# Shaping a nanobody against a bacterial ribonuclease P protein

The site on this alphaproteobacterial ribonuclease P protein component poses a mixed chemical problem. Its helices and loops set exposed leucines and prolines among lysines, arginines and a glutamate, so a binder has to cover greasy surface while accommodating the charges around it. All structures and outcomes here come from a prediction model's scoring of the interface, not from experiments.

Target: MASTCGRLKKRPEFLRVANHGSRSVMRGLVLQSAQRHGEDDDEPRIGFTVSKKVGNAVRRNRARRRLKAIADMLAPELAKAGCDYVIVGRYSAADRPFEKLVSDMRRAFLDPNPQRGRR

Starting nanobody: EVQLVESGGGLVQTGGSLRLSCTASGSLSRFSVIGWYRQVPGTQYELVAGIFRSGKTFYEDSVKGRFTISRDNAKNTLYLQMNSLKPEDTGMYYCAGRRKSTQEFSWGQGTQVTVSS

Numbering runs sequentially along each chain, with no antibody scheme. Every mutation is in the nanobody, and each round is compared with the parent, the best design so far.

## CDR3 and the end of a target helix

Round 1 introduces Arg98Tyr/Lys100Arg in CDR3. Arg98 hydrogen-bonds to the backbone of target Leu78 and rests against target Lys80, while the nanobody's Lys100 has no lasting contact. The pair is predicted to improve binding greatly and becomes the parent. Tyr98 keeps the hydrogen bond and packs against target Leu78 and Leu110. Arg100 lies along target Pro76 to Ala79, hydrogen-bonding to the backbone at both ends of that stretch. Plausibly the ring covers the leucines while the arginine satisfies carbonyls at the helix end, though their shares cannot be separated here.

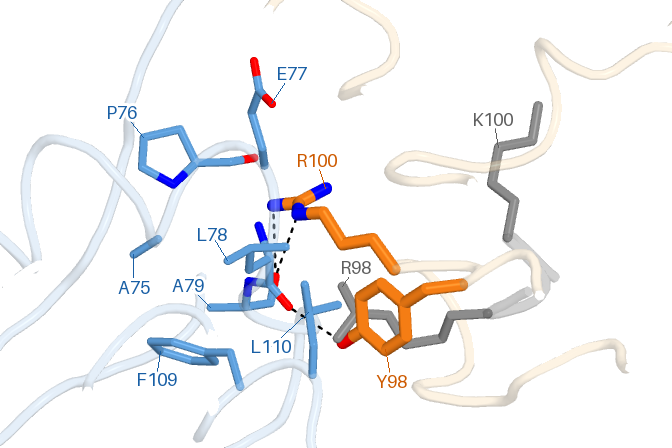
Arg98Tyr/Lys100Arg near target Pro76 to Ala79 and Leu110, with old side chains gray, new ones orange and target residues blue. Each close-up shows one of several predicted models, with close polar atoms joined by dashes; the description keeps to bonds found in a majority of the models.

Round 2 tries Tyr98Glu, replacing the ring that touches both target leucines. The variant is far inferior by the score. Glu98 forms a salt bridge with target Lys80, but the leucine contacts go and the pose shifts. An exposed ion pair seems poor payment for lost hydrophobic packing.

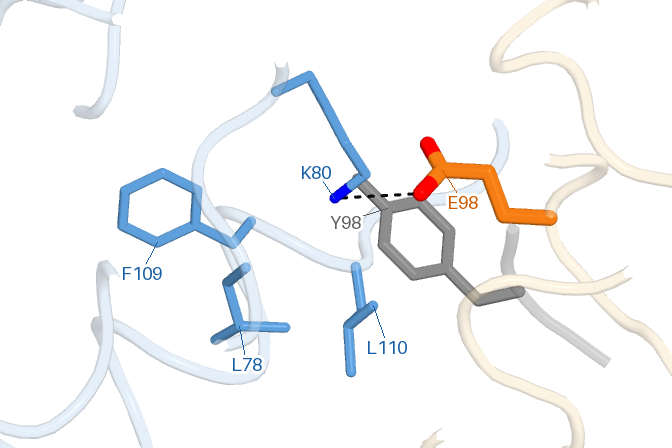
Tyr98Glu with target Leu78, Lys80 and Leu110.

Round 3 puts the opposite charge on the same leucine-facing position, with Tyr98Lys. This is expected to be a much weaker binder. Lys98 only grazes target Phe109, and Arg100 loses its contacts with target Pro76 and Glu77. Since neither charge substitutes for tyrosine, the ring and its hydrogen bond probably matter most.

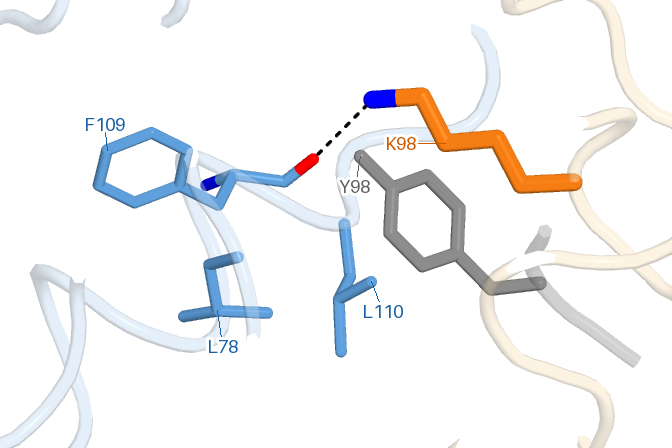
Tyr98Lys with target Leu78, Phe109 and Leu110.

## Across the three loops

Round 4 combines Phe58Tyr/Ser101Asp. Phe58 in CDR2 leans on target Arg106, and Ser101 in CDR3 just brushes target Lys80. The combination is predicted to impair binding severely. The model finds no reliable pose, so contacts cannot tell us whether the hydroxyl or the acid is responsible.

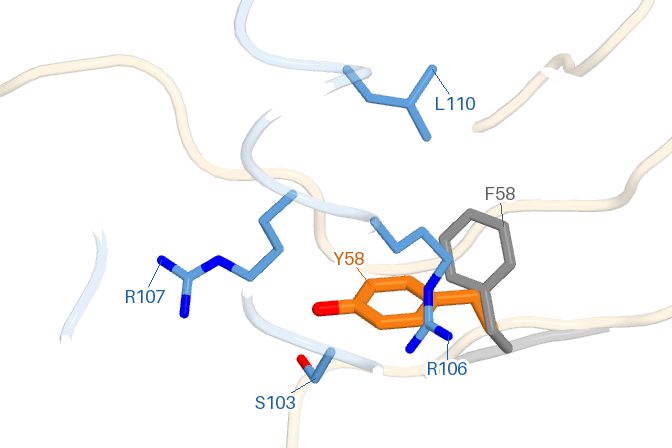
Phe58Tyr, laid onto the parent's pose, near target Arg106, Arg107 and Leu110.

In round 5, Ser32Phe/Ser101Asn changes a CDR1 serine that hydrogen-bonds to the backbone of target Glu77, along with the serine near target Lys80. By the score it is far inferior, again without a trustworthy pose. Phenylalanine cannot make that side-chain bond and may crowd the helix, but this is conjecture.

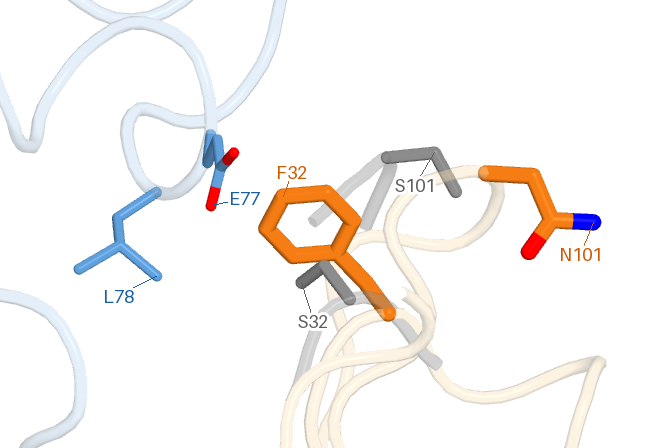
Ser32Phe/Ser101Asn, with target Glu77 and Leu78 drawn.

Round 6, Phe52Gly/Tyr98Glu, replaces two rings. Phe52 in CDR2 covers target Glu77, Leu78 and Arg106, and Tyr98 covers the two leucines. A much weaker binder is expected. The nanobody docks differently, with Gly52 scarcely reaching target Met73 and Glu98 forming a salt bridge with target Arg106. Tyr98Glu is already costly alone, so the price of losing Phe52 is unknown.

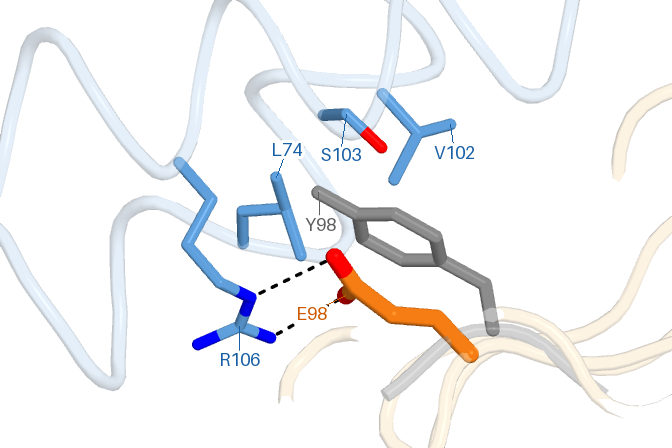
Tyr98Glu near target Val102 and Arg106, with the parent laid onto the variant's pose.

Round 7 tests Ser32Thr/Tyr98Arg, at the residues bonded to the backbone of target Glu77 and Leu78 respectively. Binding is predicted to be heavily impaired. The pose shifts, Thr32 makes no consistent contact, and Arg98 returns to target Lys80 while keeping the backbone bond. With Arg100 still present, this suggests that the hydrogen bond at 98 is insufficient without leucine packing, although Thr32 may share the blame.

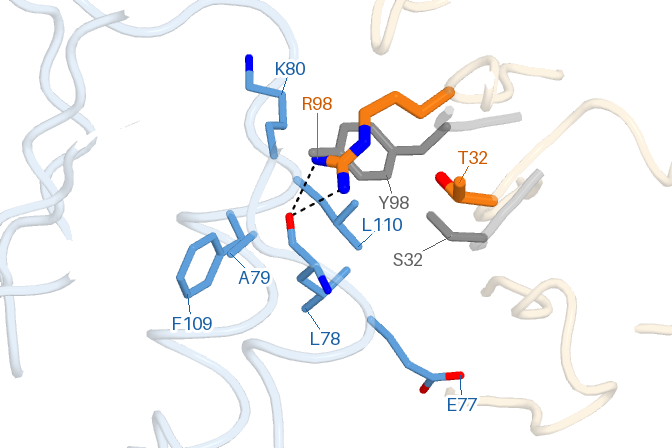
Ser32Thr/Tyr98Arg with target Glu77 to Lys80 and Leu110.

## The rim and its neighbors

Round 8 makes Thr57Ile, at a CDR2 position with no regular target contact. The variant is superior by the score and takes over as parent. Ile57 stays clear of the target too. Elsewhere, framework Glu60 gains a salt bridge with target Arg107, and Arg100 stops packing on target Pro76. Isoleucine may steady the local strand, but the contacts offer no direct explanation.

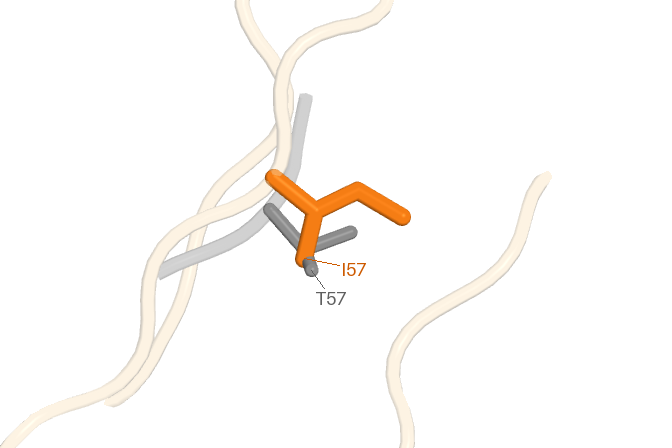
Thr57Ile, with no target residue near enough to draw.

Round 9 brings Val33Ile/Phe52Met. Val33 in CDR1 touches target Leu110, and Phe52 lies over target Glu77, Leu78 and Arg106. The result is expected to be a far weaker binder, and no dependable pose emerges. Both replacements are hydrophobic, so shape may matter at one or both positions.

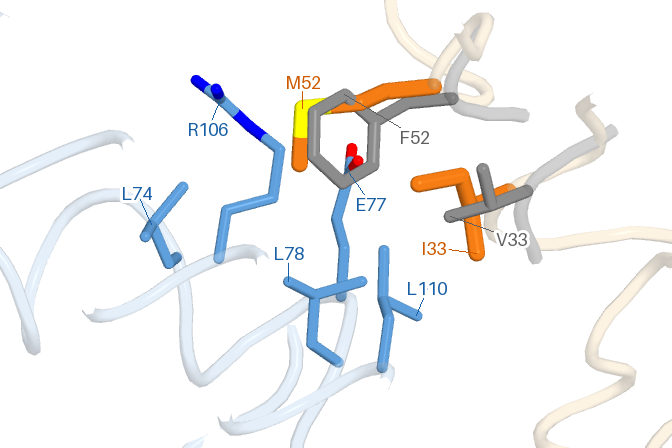
Val33Ile/Phe52Met among target Leu74, Glu77, Leu78, Arg106 and Leu110.

Round 10 pairs Phe58Tyr/Gln103Arg. Phe58 contacts target Arg106, while Gln103 in CDR3 lies against target Lys80 and hydrogen-bonds to target Tyr85. The pair is predicted to impair binding sharply, leaving the pose uncertain. Arginine beside a lysine could be repulsive. Tyr58 is also suspect after round 4, though neither round tests it alone.

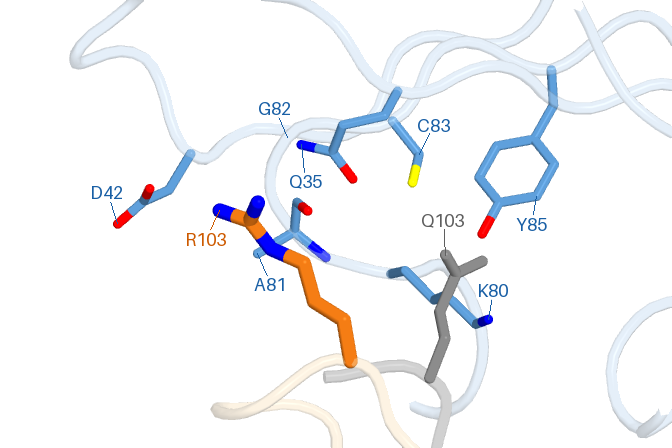
Gln103Arg near target Lys80, Ala81 and Tyr85.

Round 11 applies Ser101Ile/Gln103Gly, changing the serine that skims target Lys80 and the glutamine bonded to target Tyr85. This design is expected to be a stronger binder and becomes the parent. Both new residues touch the target only lightly, and the glutamine's bond is gone, but Arg100 gains a backbone-to-backbone hydrogen bond with target Ala81. Glycine's flexibility or isoleucine's branching may help CDR3 settle against that loop.

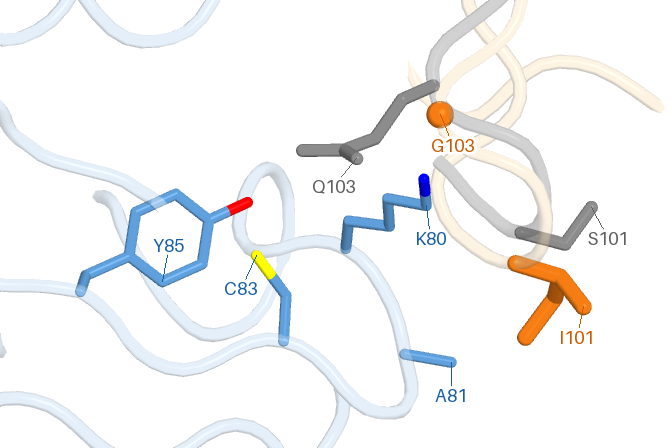
Ser101Ile/Gln103Gly beside target Lys80, Ala81 and Tyr85.

## Charged surfaces and the Leu110 patch

Round 12 makes Ser54Thr/Phe58Ser in CDR2, where Ser54 hydrogen-bonds to target Glu77 and Phe58 rests on target Arg106. It proves far inferior by the score. Thr54 bonds to that glutamate through its backbone and Ser58 bonds to the arginine, yet framework Leu47 loses target Arg107 and Leu110. The ring may have been supporting this neighboring contact.

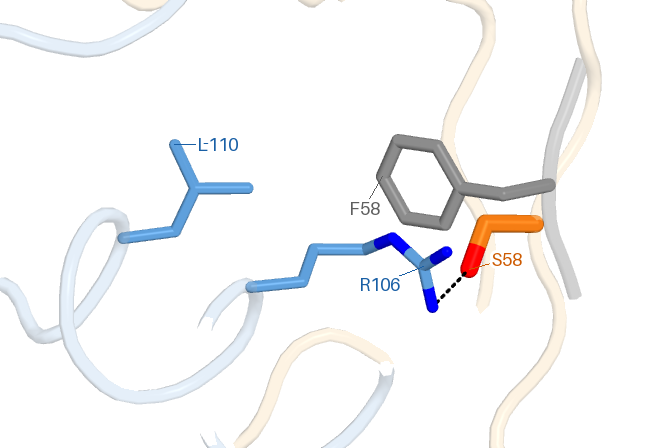
Phe58Ser with target Arg106 and Leu110.

Round 13 reverses a charge with Arg100Glu. The arginine runs along target Glu77 to Ala79 and bonds to the backbone of target Ala79 and Ala81. The mutation is predicted to impair binding greatly. The pose changes, with Glu100 pairing with target Arg66 and touching target Phe98. A carboxylate cannot donate hydrogen bonds to carbonyls and would sit near target Glu77, which likely disfavors the original site.

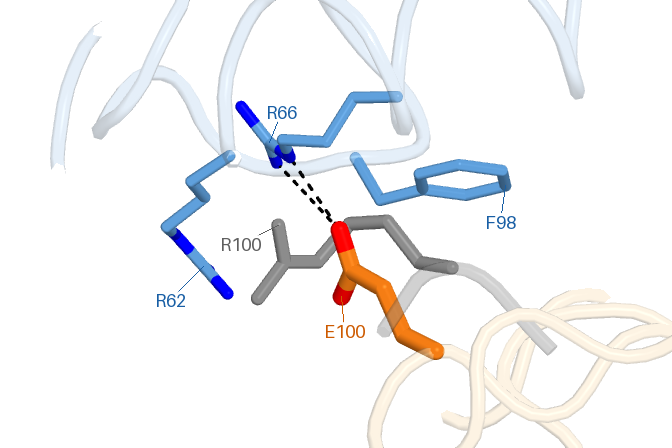
Arg100Glu near target Arg62, Arg66 and Phe98, with the parent laid onto the variant's pose.

Round 14 tries Phe58Val/Ile101Thr, altering the ring on target Arg106 and a glancing contact with target Lys80 and Ala81. A weaker binder is expected. Val58 still reaches the arginine and Thr101 grazes the alanine, but Leu47 again loses both partners, and Glu60 loses its salt bridge to target Arg107. The resemblance to round 12 points toward position 58.

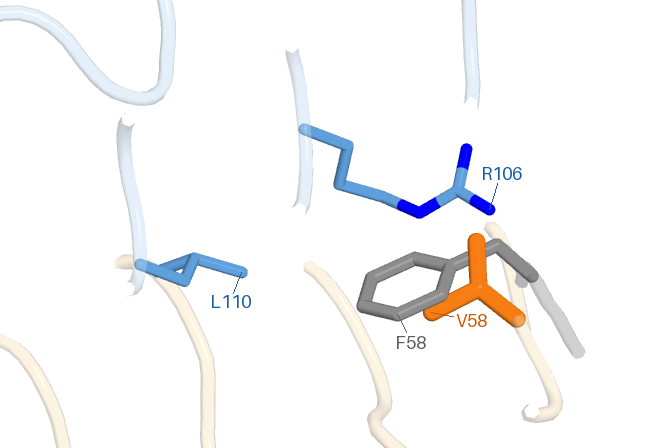
Phe58Val with target Arg106 and Leu110.

Round 15 changes the ring on target Arg106 by itself, with Phe58Ile. The score rates this far inferior. Ile58 keeps that contact, but Leu47 once more comes away from the target, and the nanobody's Lys56 sits close to the like-charged target Arg106. Hydrophobicity alone seems insufficient: a flat ring probably suits the arginine and helps seat Leu47.

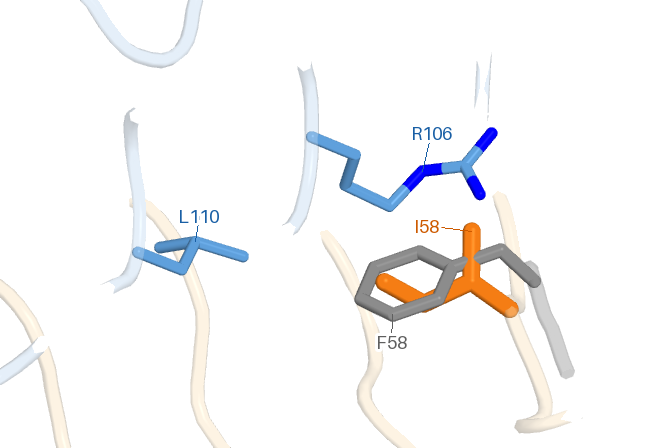
Phe58Ile with target Arg106 and Leu110.

Round 16 introduces Ile101His/Phe105Trp in CDR3. Ile101 lightly meets target Lys80 and Ala81, and Phe105 spans target Leu110, Asp111 and Pro112. The pair is predicted to impair binding. His101 only brushes the alanine, while Trp105 keeps the leucine and proline but loses the aspartate. The larger ring may fit less well, though gains elsewhere, including Phe58 reaching target Leu110, leave the cause unclear.

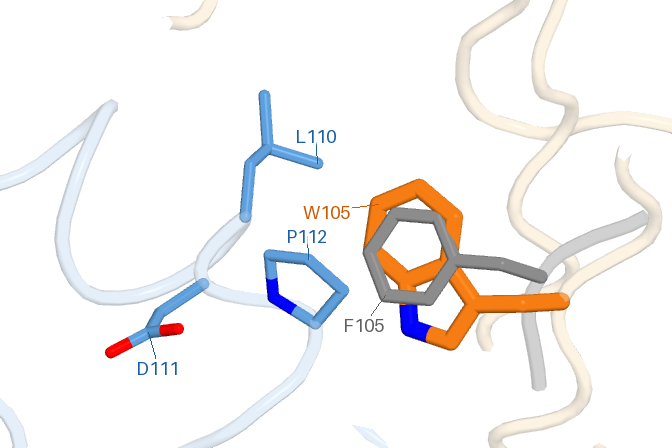
Phe105Trp with target Leu110, Asp111 and Pro112.

## What this target asks of a binder

The best design is the round 11 parent, Thr57Ile/Arg98Tyr/Lys100Arg/Ser101Ile/Gln103Gly. It has a confidently modelled interface and is expected to be a much stronger binder than the starting nanobody.

Best design: EVQLVESGGGLVQTGGSLRLSCTASGSLSRFSVIGWYRQVPGTQYELVAGIFRSGKIFYEDSVKGRFTISRDNAKNTLYLQMNSLKPEDTGMYYCAGYRRITGEFSWGQGTQVTVSS

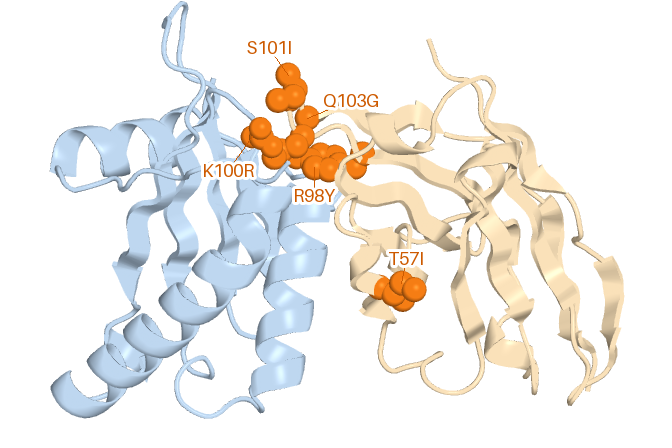
The whole complex, with the target pale blue, the nanobody pale orange and side chains that differ from the start as orange spheres.

The predictions favor covering target Leu78, Leu110 and Pro112 with well-fitted hydrophobic side chains. The clearest evidence is for nanobody Tyr98, which spans both leucines and bonds to the backbone, and for Phe58 against target Arg106. Arg100 appears to suit the exposed backbone at the helix end. Val33, Phe52 and Phe105 add to the packing and seem worth keeping, although they are only ever changed in pairs.

The nanobody's framework contributes too, though its roles go untested. Tyr37, Tyr45, Leu47 and Trp107 surround target Leu110 and Pro112, Glu60 pairs with target Arg106 and Arg107, and Asp61 pairs with target Lys100. At the rim, the model prefers Ile57 and the combination of Ile101 with Gly103, apparently for indirect reasons.

The predictions argue against a charge at nanobody position 98, an acid at 100 and a non-aromatic residue at 58, where even tyrosine is doubtful. Here, a new salt bridge or hydrogen bond does not appear to make up for disturbed packing on the target's leucines.